# Designing a nanobody against a bacterial DUF4367 domain-containing protein

Target sequence: MNIRCLKGFILCFLTILCGSAQAAPLDPCALLTKQEAETLTGEGITAPELKDSHNPLGQRMCLYTTGTTSRLIQVSVIRTADMTPKVLKHGQSAAKVYQGTKEMLVPMEKVSGIGDDACWGTPGLHILKGETYVLISVGNTNKRENLDLARRIADKVLSRL

Starting nanobody, numbered sequentially along the chain: QVQLVESGGGLVQAGGSLRLSCTASGRTDSIIRMAWFRQAPGKEREFLATVILDENKTYYMDSVKGRFTISRDKGKNTVYLQMDSLKPEDTAVYYCTALGMNYGIAPYWGQGTQVTVSS

Computed backbone of the complex, before any changes:
């Protein structure tokens, strides 16, 4: 039988492998749109800024700056799948990063009903959902309205995980 | 990204004092809080004190409140732990930690400095 059937089968295997290798890192700017940030803050937002320092934990963040008050909103993510192979080989995970950070959050307030676990403490709202750790920072954690805003942002962000 | 180096540990008599220092280097401009932990042999690591840099607010574990004081030098990226009225139970390795926003949401840890309090 001719080579065309073998090429199709081999291409199918390569397509599966390439599809797995083509998974993009999590983009935190895709988790909260400019328009959603504008609705939630009641202010204009400059273009959201993706920041990626290429650290071994695969952390990326999106910055939103309000035009009137110059408030800085950050959505930071760490996903286990985005960690470098060296870090994964040593047994790191988003859950372990979350737990390690939670240990130093004093004072800390446990937050129910968000993700698998969540807590409030400087610099913001810390959320674990599956193998993704999300930090939402909107301002001083001593102000209750900032927790309320962070919760609303979390609703949008987590719906897209 | 951020490196933390502790110093000031050593041997001290009960009732004495030590001052630990922790100097941060690297991308320190986004550090939001720094803290001290300690770990005695065979025990879990315990939180001692923290400073939230933007608010310049400090918090202490009840067991060290009144004896330990965390402070910072704004010009030097340095945090201190003044330890007074030391007890043999304070014998441990003391660790500095830092948390930043822009470079990682995982804490950075120093290598530790040994404090030994003899009776």
């Amino acid at each position: 039988m001719n080579i065309r059937c073998l090429k199709g089968f081999i291409l199918c295997f390569l397509t599966i492998l390439c599809g797995s290798a083509q998974a993009a890192p999590l983009d935190p700017c895709a988790l909260l749109t400019k328009q959603e940030a504008e609705t939630l803050t009641g202010e204009g937002i400059t273009a959201p800024e993706l920041k990626d320092s290429h650290n071994p934990l695969g952390q990326r963040m999106c910055l939103y700056t309000t035009g009137t008050t110059s408030r800085l909103i950050q959505v930071s993510v760490i996903r286990t799948a985005d960690m470098t192979p060296k870090v994964l080989k040593h047994g790191q995970s988003a859950a372990k990063v979350y737990q390690g950070t939670k240990e130093m959050l004093v004072p800390m307030e446990k937050v129910s009903g968000i993700g698998d676990d969540a807590c409030w403490g400087t610099p913001g709202l810390h959320i674990l959902k599956g193998e993704t750790y999300v930090l939402i920072s909107v301002g001083n954690t001593n102000k209750r309205e900032n927790l309320d805003l962070a919760r609303r942002i979390a609703d949008k962000v987590l719906s897209r995980l | 990204q951020v490196q933390l180096v502790e110093s000031g540990g050593g041997l001290v008599q009960a009732g004495g004092s030590l001052r630990l220092s922790c100097t941060a280097s690297g991308r320190t401009d986004s550090i939001i809080r720094m803290a001290w932990f300690r770990q005695a042999p065979g025990k879990e690591r315990e939180f001692l004190a923290t400073v939230i840099l933007d608010e310049n607010k400090t918090y202490y574990m009840d067991s060290v409140k009144g004896r330990f004081t965390i402070s910072r030098d704004k010009g030097k990226n340095t945090v201190y732990l003044q330890m007074d009225s030391l007890k043999p139970e304070d014998t441990a390795v003391y660790y500095c930690t830092a948390l930043g926003m822009n470079y990682g949401i995982a804490p950075y840890w120093g290598q530790g400095t040994q404090v030994t309090v003899s009776s």

All structures and binding effects here come from computation, not measurement.

## 1. Arg33Tyr and Pro107Gln

Do Arg33Tyr and Pro107Gln improve the nanobody's recognition of the target?

Prediction: No, recognition worsens sharply.

In the parent (the best design so far), CDR1's Arg33 hydrogen-bonds to the target backbone at Met104, Val106 and Thr122. CDR3's Pro107 rests against target Gly100, Thr101 and Met104. The variant has no reliable pose. Tyrosine may fit poorly, or glutamine may loosen the loop.

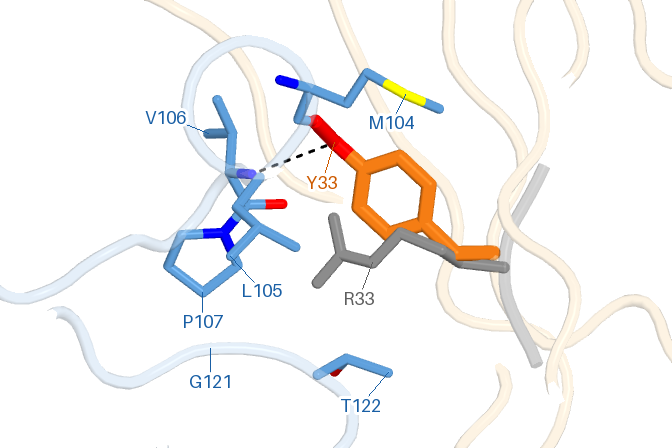
Arg33Tyr near target Met104, Val106 and Thr122, with the old side chain gray, the new one orange and target residues blue. Only one of the repeated predictions is pictured each time, with dashes for its possible hydrogen bonds; some don't hold up in repeat predictions, and the text doesn't count them.

## 2. Arg33Ile and Gly100Ala

Do Arg33Ile and Gly100Ala help or hurt?

Prediction: They help, and this variant becomes the parent.

Ile33 gives up arginine's hydrogen bonds and simply packs against target Thr122. Binder position 100 makes no lasting contact either way, though alanine may stiffen CDR3. Contacts shift elsewhere too: binder Met101 moves from target Gln74 to Leu135, and binder Tyr103 reaches target Lys51. Neither change can be credited alone.

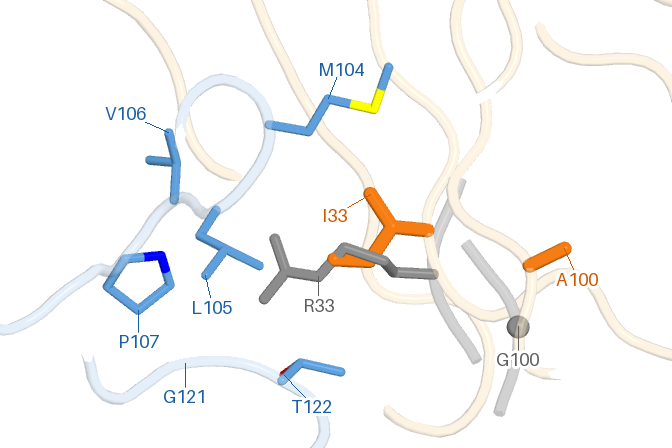
Arg33Ile and Gly100Ala, with target Met104, Val106 and Thr122.

## 3. Ile105Ser and Pro107His

Would the Ile105Ser, Pro107His variant bind better or worse than the parent?

Prediction: Far worse.

Binder Ile105 lies against target Thr101, Pro123, Tyr133 and Leu135, a largely hydrophobic patch that small, polar serine probably covers poorly. Histidine also puts a larger, polar ring where proline meets target Gly100 and Met104. No dependable pose emerges.

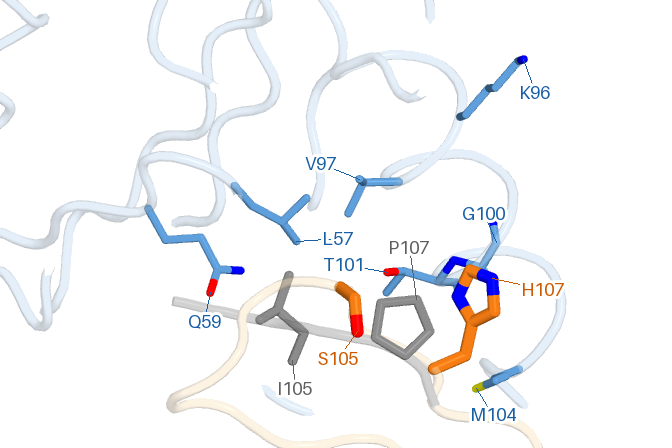
Ile105Ser and Pro107His overlaid on the parent's pose, near target Gln59, Gly100, Thr101 and Met104.

## 4. Met101Lys and Ile105Thr

Would ordering Met101Lys with Ile105Thr give me a better binder?

Prediction: No, a much worse one.

Binder Met101 and Ile105 both touch target Pro123 and Leu135. The changes bring a charge and a hydroxyl to this nonpolar surface, where shedding water would likely be costly. The model cannot place the variant with confidence.

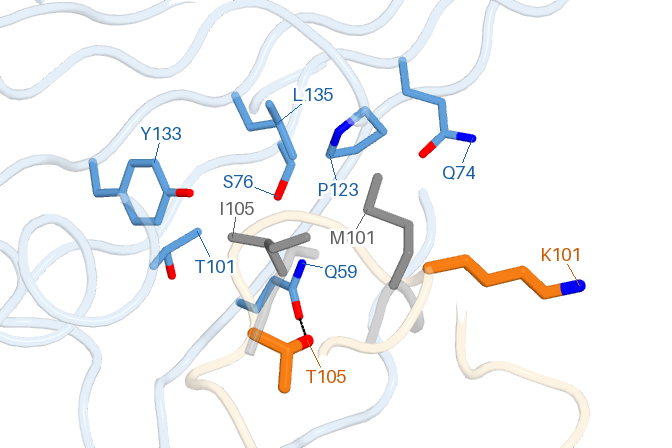
Met101Lys and Ile105Thr near target Pro123, Tyr133 and Leu135.

## 5. Lys57His and Leu99Trp

Do Lys57His and Leu99Trp weaken binding?

Prediction: Yes, severely.

CDR2's Lys57 only grazes target Asn142, whereas CDR3's Leu99 sits against target Thr101 and Met104. Crowding by tryptophan is a plausible cause, but the pose is too uncertain to confirm it.

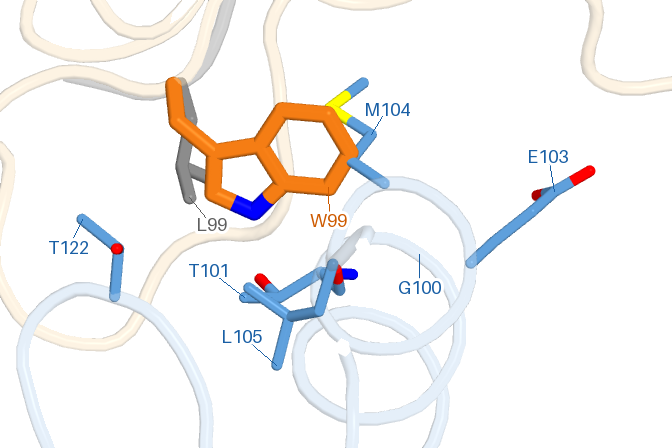
Leu99Trp overlaid on the parent's pose, near target Thr101 and Met104.

## 6. Glu55Asp and Pro107Ile

Are Glu55Asp and Pro107Ile expected to enhance or reduce affinity?

Prediction: They should reduce it greatly.

In this parent, CDR2's Glu55 just brushes target Asn140 and Asn142, and aspartate has less reach. Isoleucine stays nonpolar but lacks the backbone constraint of proline, which may hold CDR3 against target Gly100 and Met104. The variant finds no convincing pose.

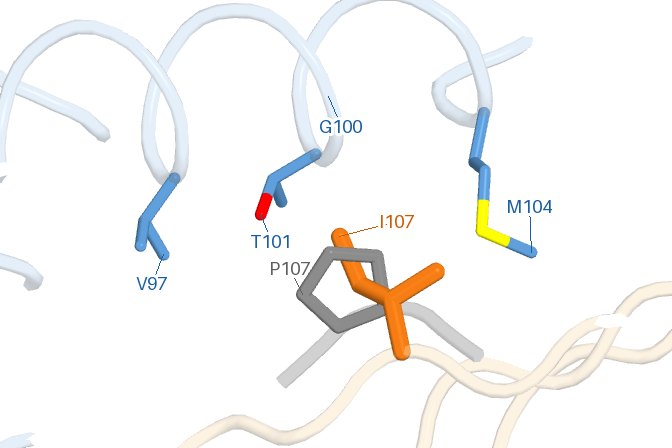
Pro107Ile near target Gly100, Thr101 and Met104.

## 7. Ile33Arg and Ile105Val

Do Ile33Arg and Ile105Val improve recognition?

Prediction: No, recognition is about the same, and the parent stays.

Arg33 regains hydrogen bonds to the target backbone at Met104 and Val106. The shorter Val105 keeps its backbone hydrogen bond to target Gln59 but loses Tyr133, while binder Met101 leaves target Leu135. Gains and losses may cancel, or both changes may be nearly neutral.

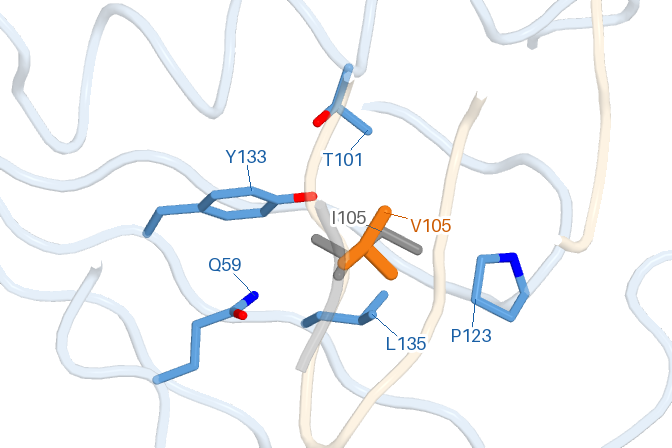
Ile105Val near target Gln59, Tyr133 and Leu135.

## 8. Asp54Glu and Ile105Pro

Do Asp54Glu and Ile105Pro help or hurt?

Prediction: They help greatly, giving a new parent.

CDR2 position 54 has no stable contact before or after. Pro105 keeps the backbone bond to target Gln59 and the packing on Tyr133 and Leu135, while exchanging Thr101 and Pro123 for Ile78. Its rigid, nonpolar ring may preshape CDR3 for this patch, although a contribution from Glu54 cannot be excluded.

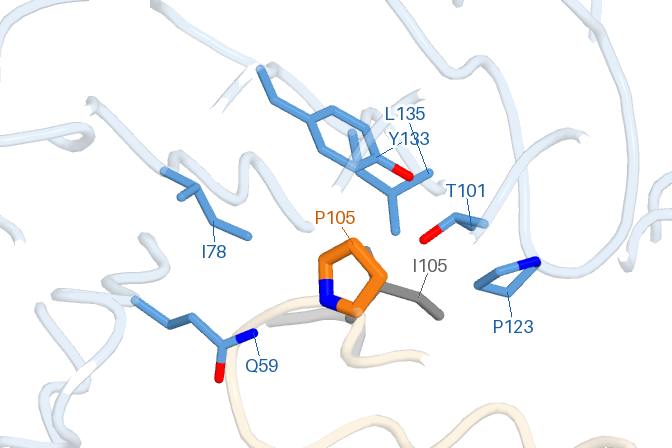
Ile105Pro near target Gln59, Ile78, Tyr133 and Leu135.

## 9. Ile33Val and Thr97Ala

Would the Ile33Val, Thr97Ala variant bind better or worse than the parent?

Prediction: Neither; it is about level and is not kept.

Val33 only skims target Met104 and Thr122, where isoleucine packed against the latter. At the base of CDR3, Ala97 meets target Met104 just as threonine did. Both positions seem to tolerate a smaller side chain.

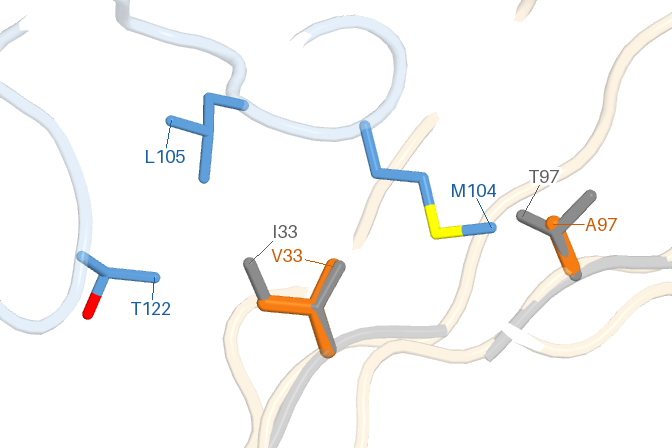
Ile33Val and Thr97Ala near target Met104 and Thr122.

## 10. Met101Leu and Gly104Asn

Would ordering Met101Leu with Gly104Asn give me a better binder?

Prediction: No, a far worse one.

Leu101 contacts target Gln74 instead of Pro123 and Leu135. Asn104 loses glycine's backbone hydrogen bond to target Gln59, and neighbouring binder Tyr103 comes away from target Lys51, Asp52 and Met61. Some new packing appears elsewhere, but the loop seems displaced, perhaps because this turn needs glycine's small size and flexibility.

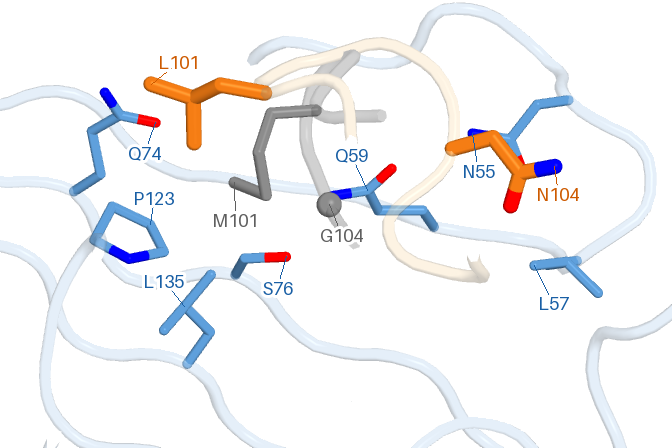
Met101Leu and Gly104Asn near target Gln59, Gln74, Pro123 and Leu135.

## 11. Thr97Pro and Tyr108Phe

Do Thr97Pro and Tyr108Phe weaken binding?

Prediction: No, they strengthen it, and both are carried forward.

Pro97 still packs against target Met104, while Phe108 loses tyrosine's faint contact with it. Further along CDR3, Asn102 gains hydrogen bonds to target Ser53 and Asn55, and Leu99 gains packing on target Met104, though some other packing is lost. The benefit may be indirect, through the shape of the loop.

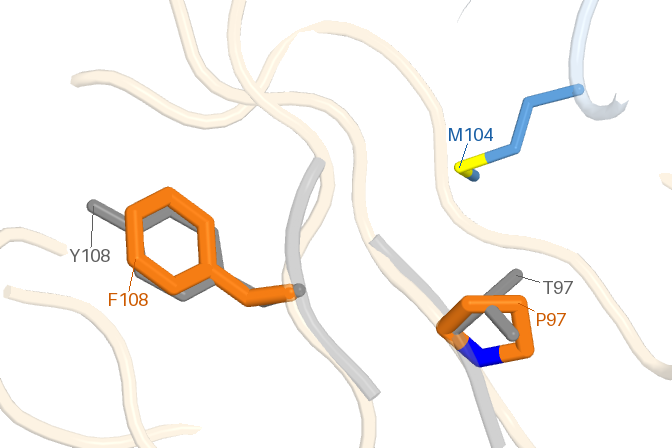
Thr97Pro and Tyr108Phe, with target Met104.

## 12. Pro97Leu and Gly104Val

Are Pro97Leu and Gly104Val expected to enhance or reduce affinity?

Prediction: A large reduction is expected.

Leucine adds bulk beside target Met104, and branched valine replaces the glycine whose backbone bonds to target Gln59. No trustworthy pose results. Together with variant 10, this suggests little room for a side chain at binder position 104, though neither variant isolates that change.

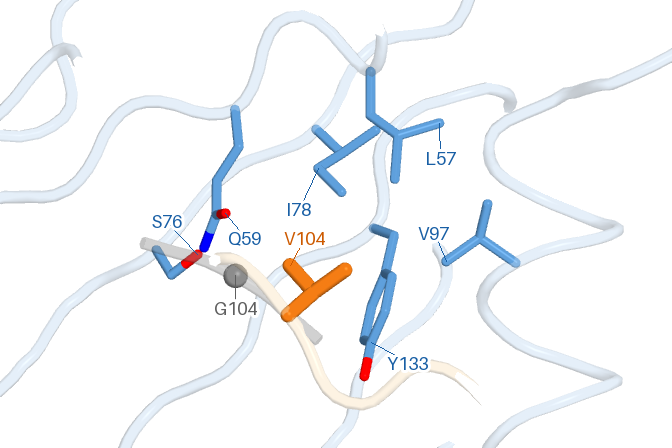
Gly104Val near target Leu57, Gln59 and Tyr133.

## 13. Pro105Ile and Phe108Tyr

Do Pro105Ile and Phe108Tyr improve recognition?

Prediction: No, recognition worsens.

Both changes restore starting residues. Ile105 keeps proline's contacts and adds target Thr101, while Tyr108 lightly touches target Leu57. However, binder Glu55 and Asn102 lose hydrogen bonds to target Asn140 and Ser53, respectively, and binder Ile52 leaves target Thr122. As in variant 8, proline may matter more for loop shape than for direct contact.

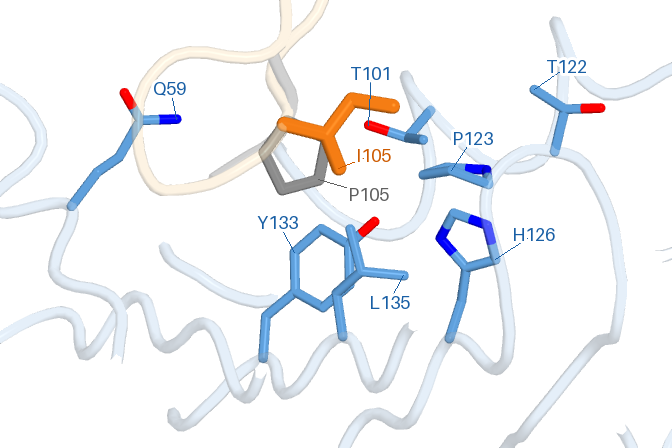
Pro105Ile near target Gln59, Thr101, Tyr133 and Leu135.

## 14. Pro105Tyr and Ala106Leu

Do Pro105Tyr and Ala106Leu help or hurt?

Prediction: They hurt badly.

Binder Pro105 sits on target Tyr133 and Leu135, and Ala106 lies just within reach of target Leu57, Gln59, Val97 and Thr101. Enlarging both probably overfills this space, and the model settles on no clear pose.

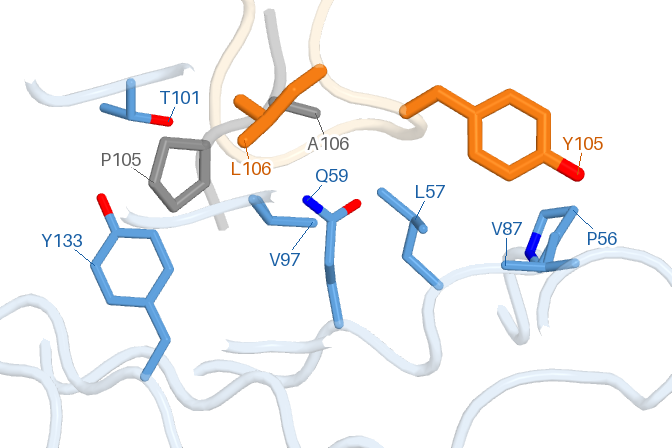
Pro105Tyr and Ala106Leu overlaid on the parent's pose, near target Leu57, Gln59, Val97 and Tyr133.

## 15. Glu55Leu and Ala98Glu

Would the Glu55Leu, Ala98Glu variant bind better or worse than the parent?

Prediction: Much worse.

Leucine cannot make Glu55's hydrogen bond to target Asn140. In CDR3, glutamate puts a charge where alanine grazes the nonpolar target Met104. Either could explain why the variant lacks a credible pose.

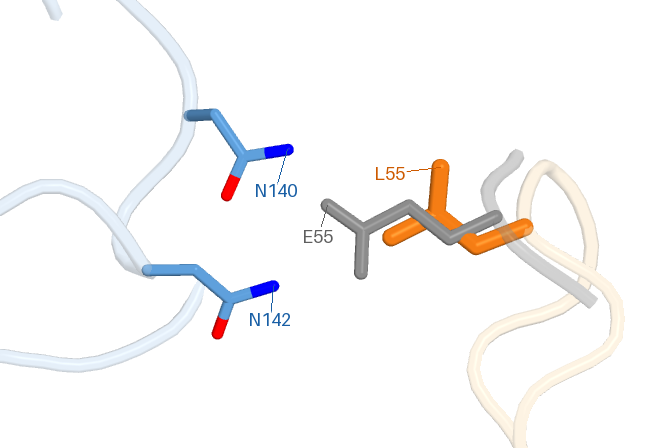
Glu55Leu overlaid on the parent's pose, near target Asn140 and Asn142.

## What this target wants

Variant 11 is the best design, with a confidently modelled interface and far better predicted binding than the start. It carries Arg33Ile, Asp54Glu, Thr97Pro, Gly100Ala, Ile105Pro and Tyr108Phe.

Final sequence: QVQLVESGGGLVQAGGSLRLSCTASGRTDSIIIMAWFRQAPGKEREFLATVILEENKTYYMDSVKGRFTISRDKGKNTVYLQMDSLKPEDTAVYYCPALAMNYGPAPFWGQGTQVTVSS

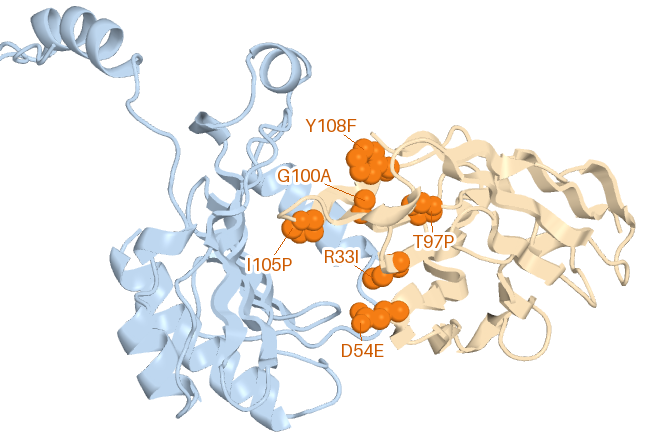
The final complex, with the target pale blue, the binder pale orange and side chains that differ from the start as orange spheres.

The predictions favor a well-shaped CDR3 with modestly sized nonpolar side chains. Binder Met101 and Pro105 cover target Pro123, Tyr133 and Leu135, while binder Pro97, Leu99 and Pro107 cover target Gly100, Thr101 and Met104. Between these, binder Asn102 hydrogen-bonds to target Ser53 and Asn55, Tyr103 lies against target Lys51 to Ser53, Arg60 and Met61, and the backbones of Gly104 and Pro105 bond to target Gln59.

Outside CDR3, binder Glu55 supplies a polar partner for target Asn140, and binder position 33 accepts isoleucine, valine or arginine. The unchanged framework, whose contribution is untested, pairs Arg45 with target Glu103 and sets Phe47 against target Val106.

Because every variant combines changes, the cautions for single positions are inferences. The predictions favor keeping the binder's Glu55, Gly104 and Pro107, avoiding polar or charged side chains at 98, 101 and 105, and avoiding extra bulk at 97, 99, 105 and 106.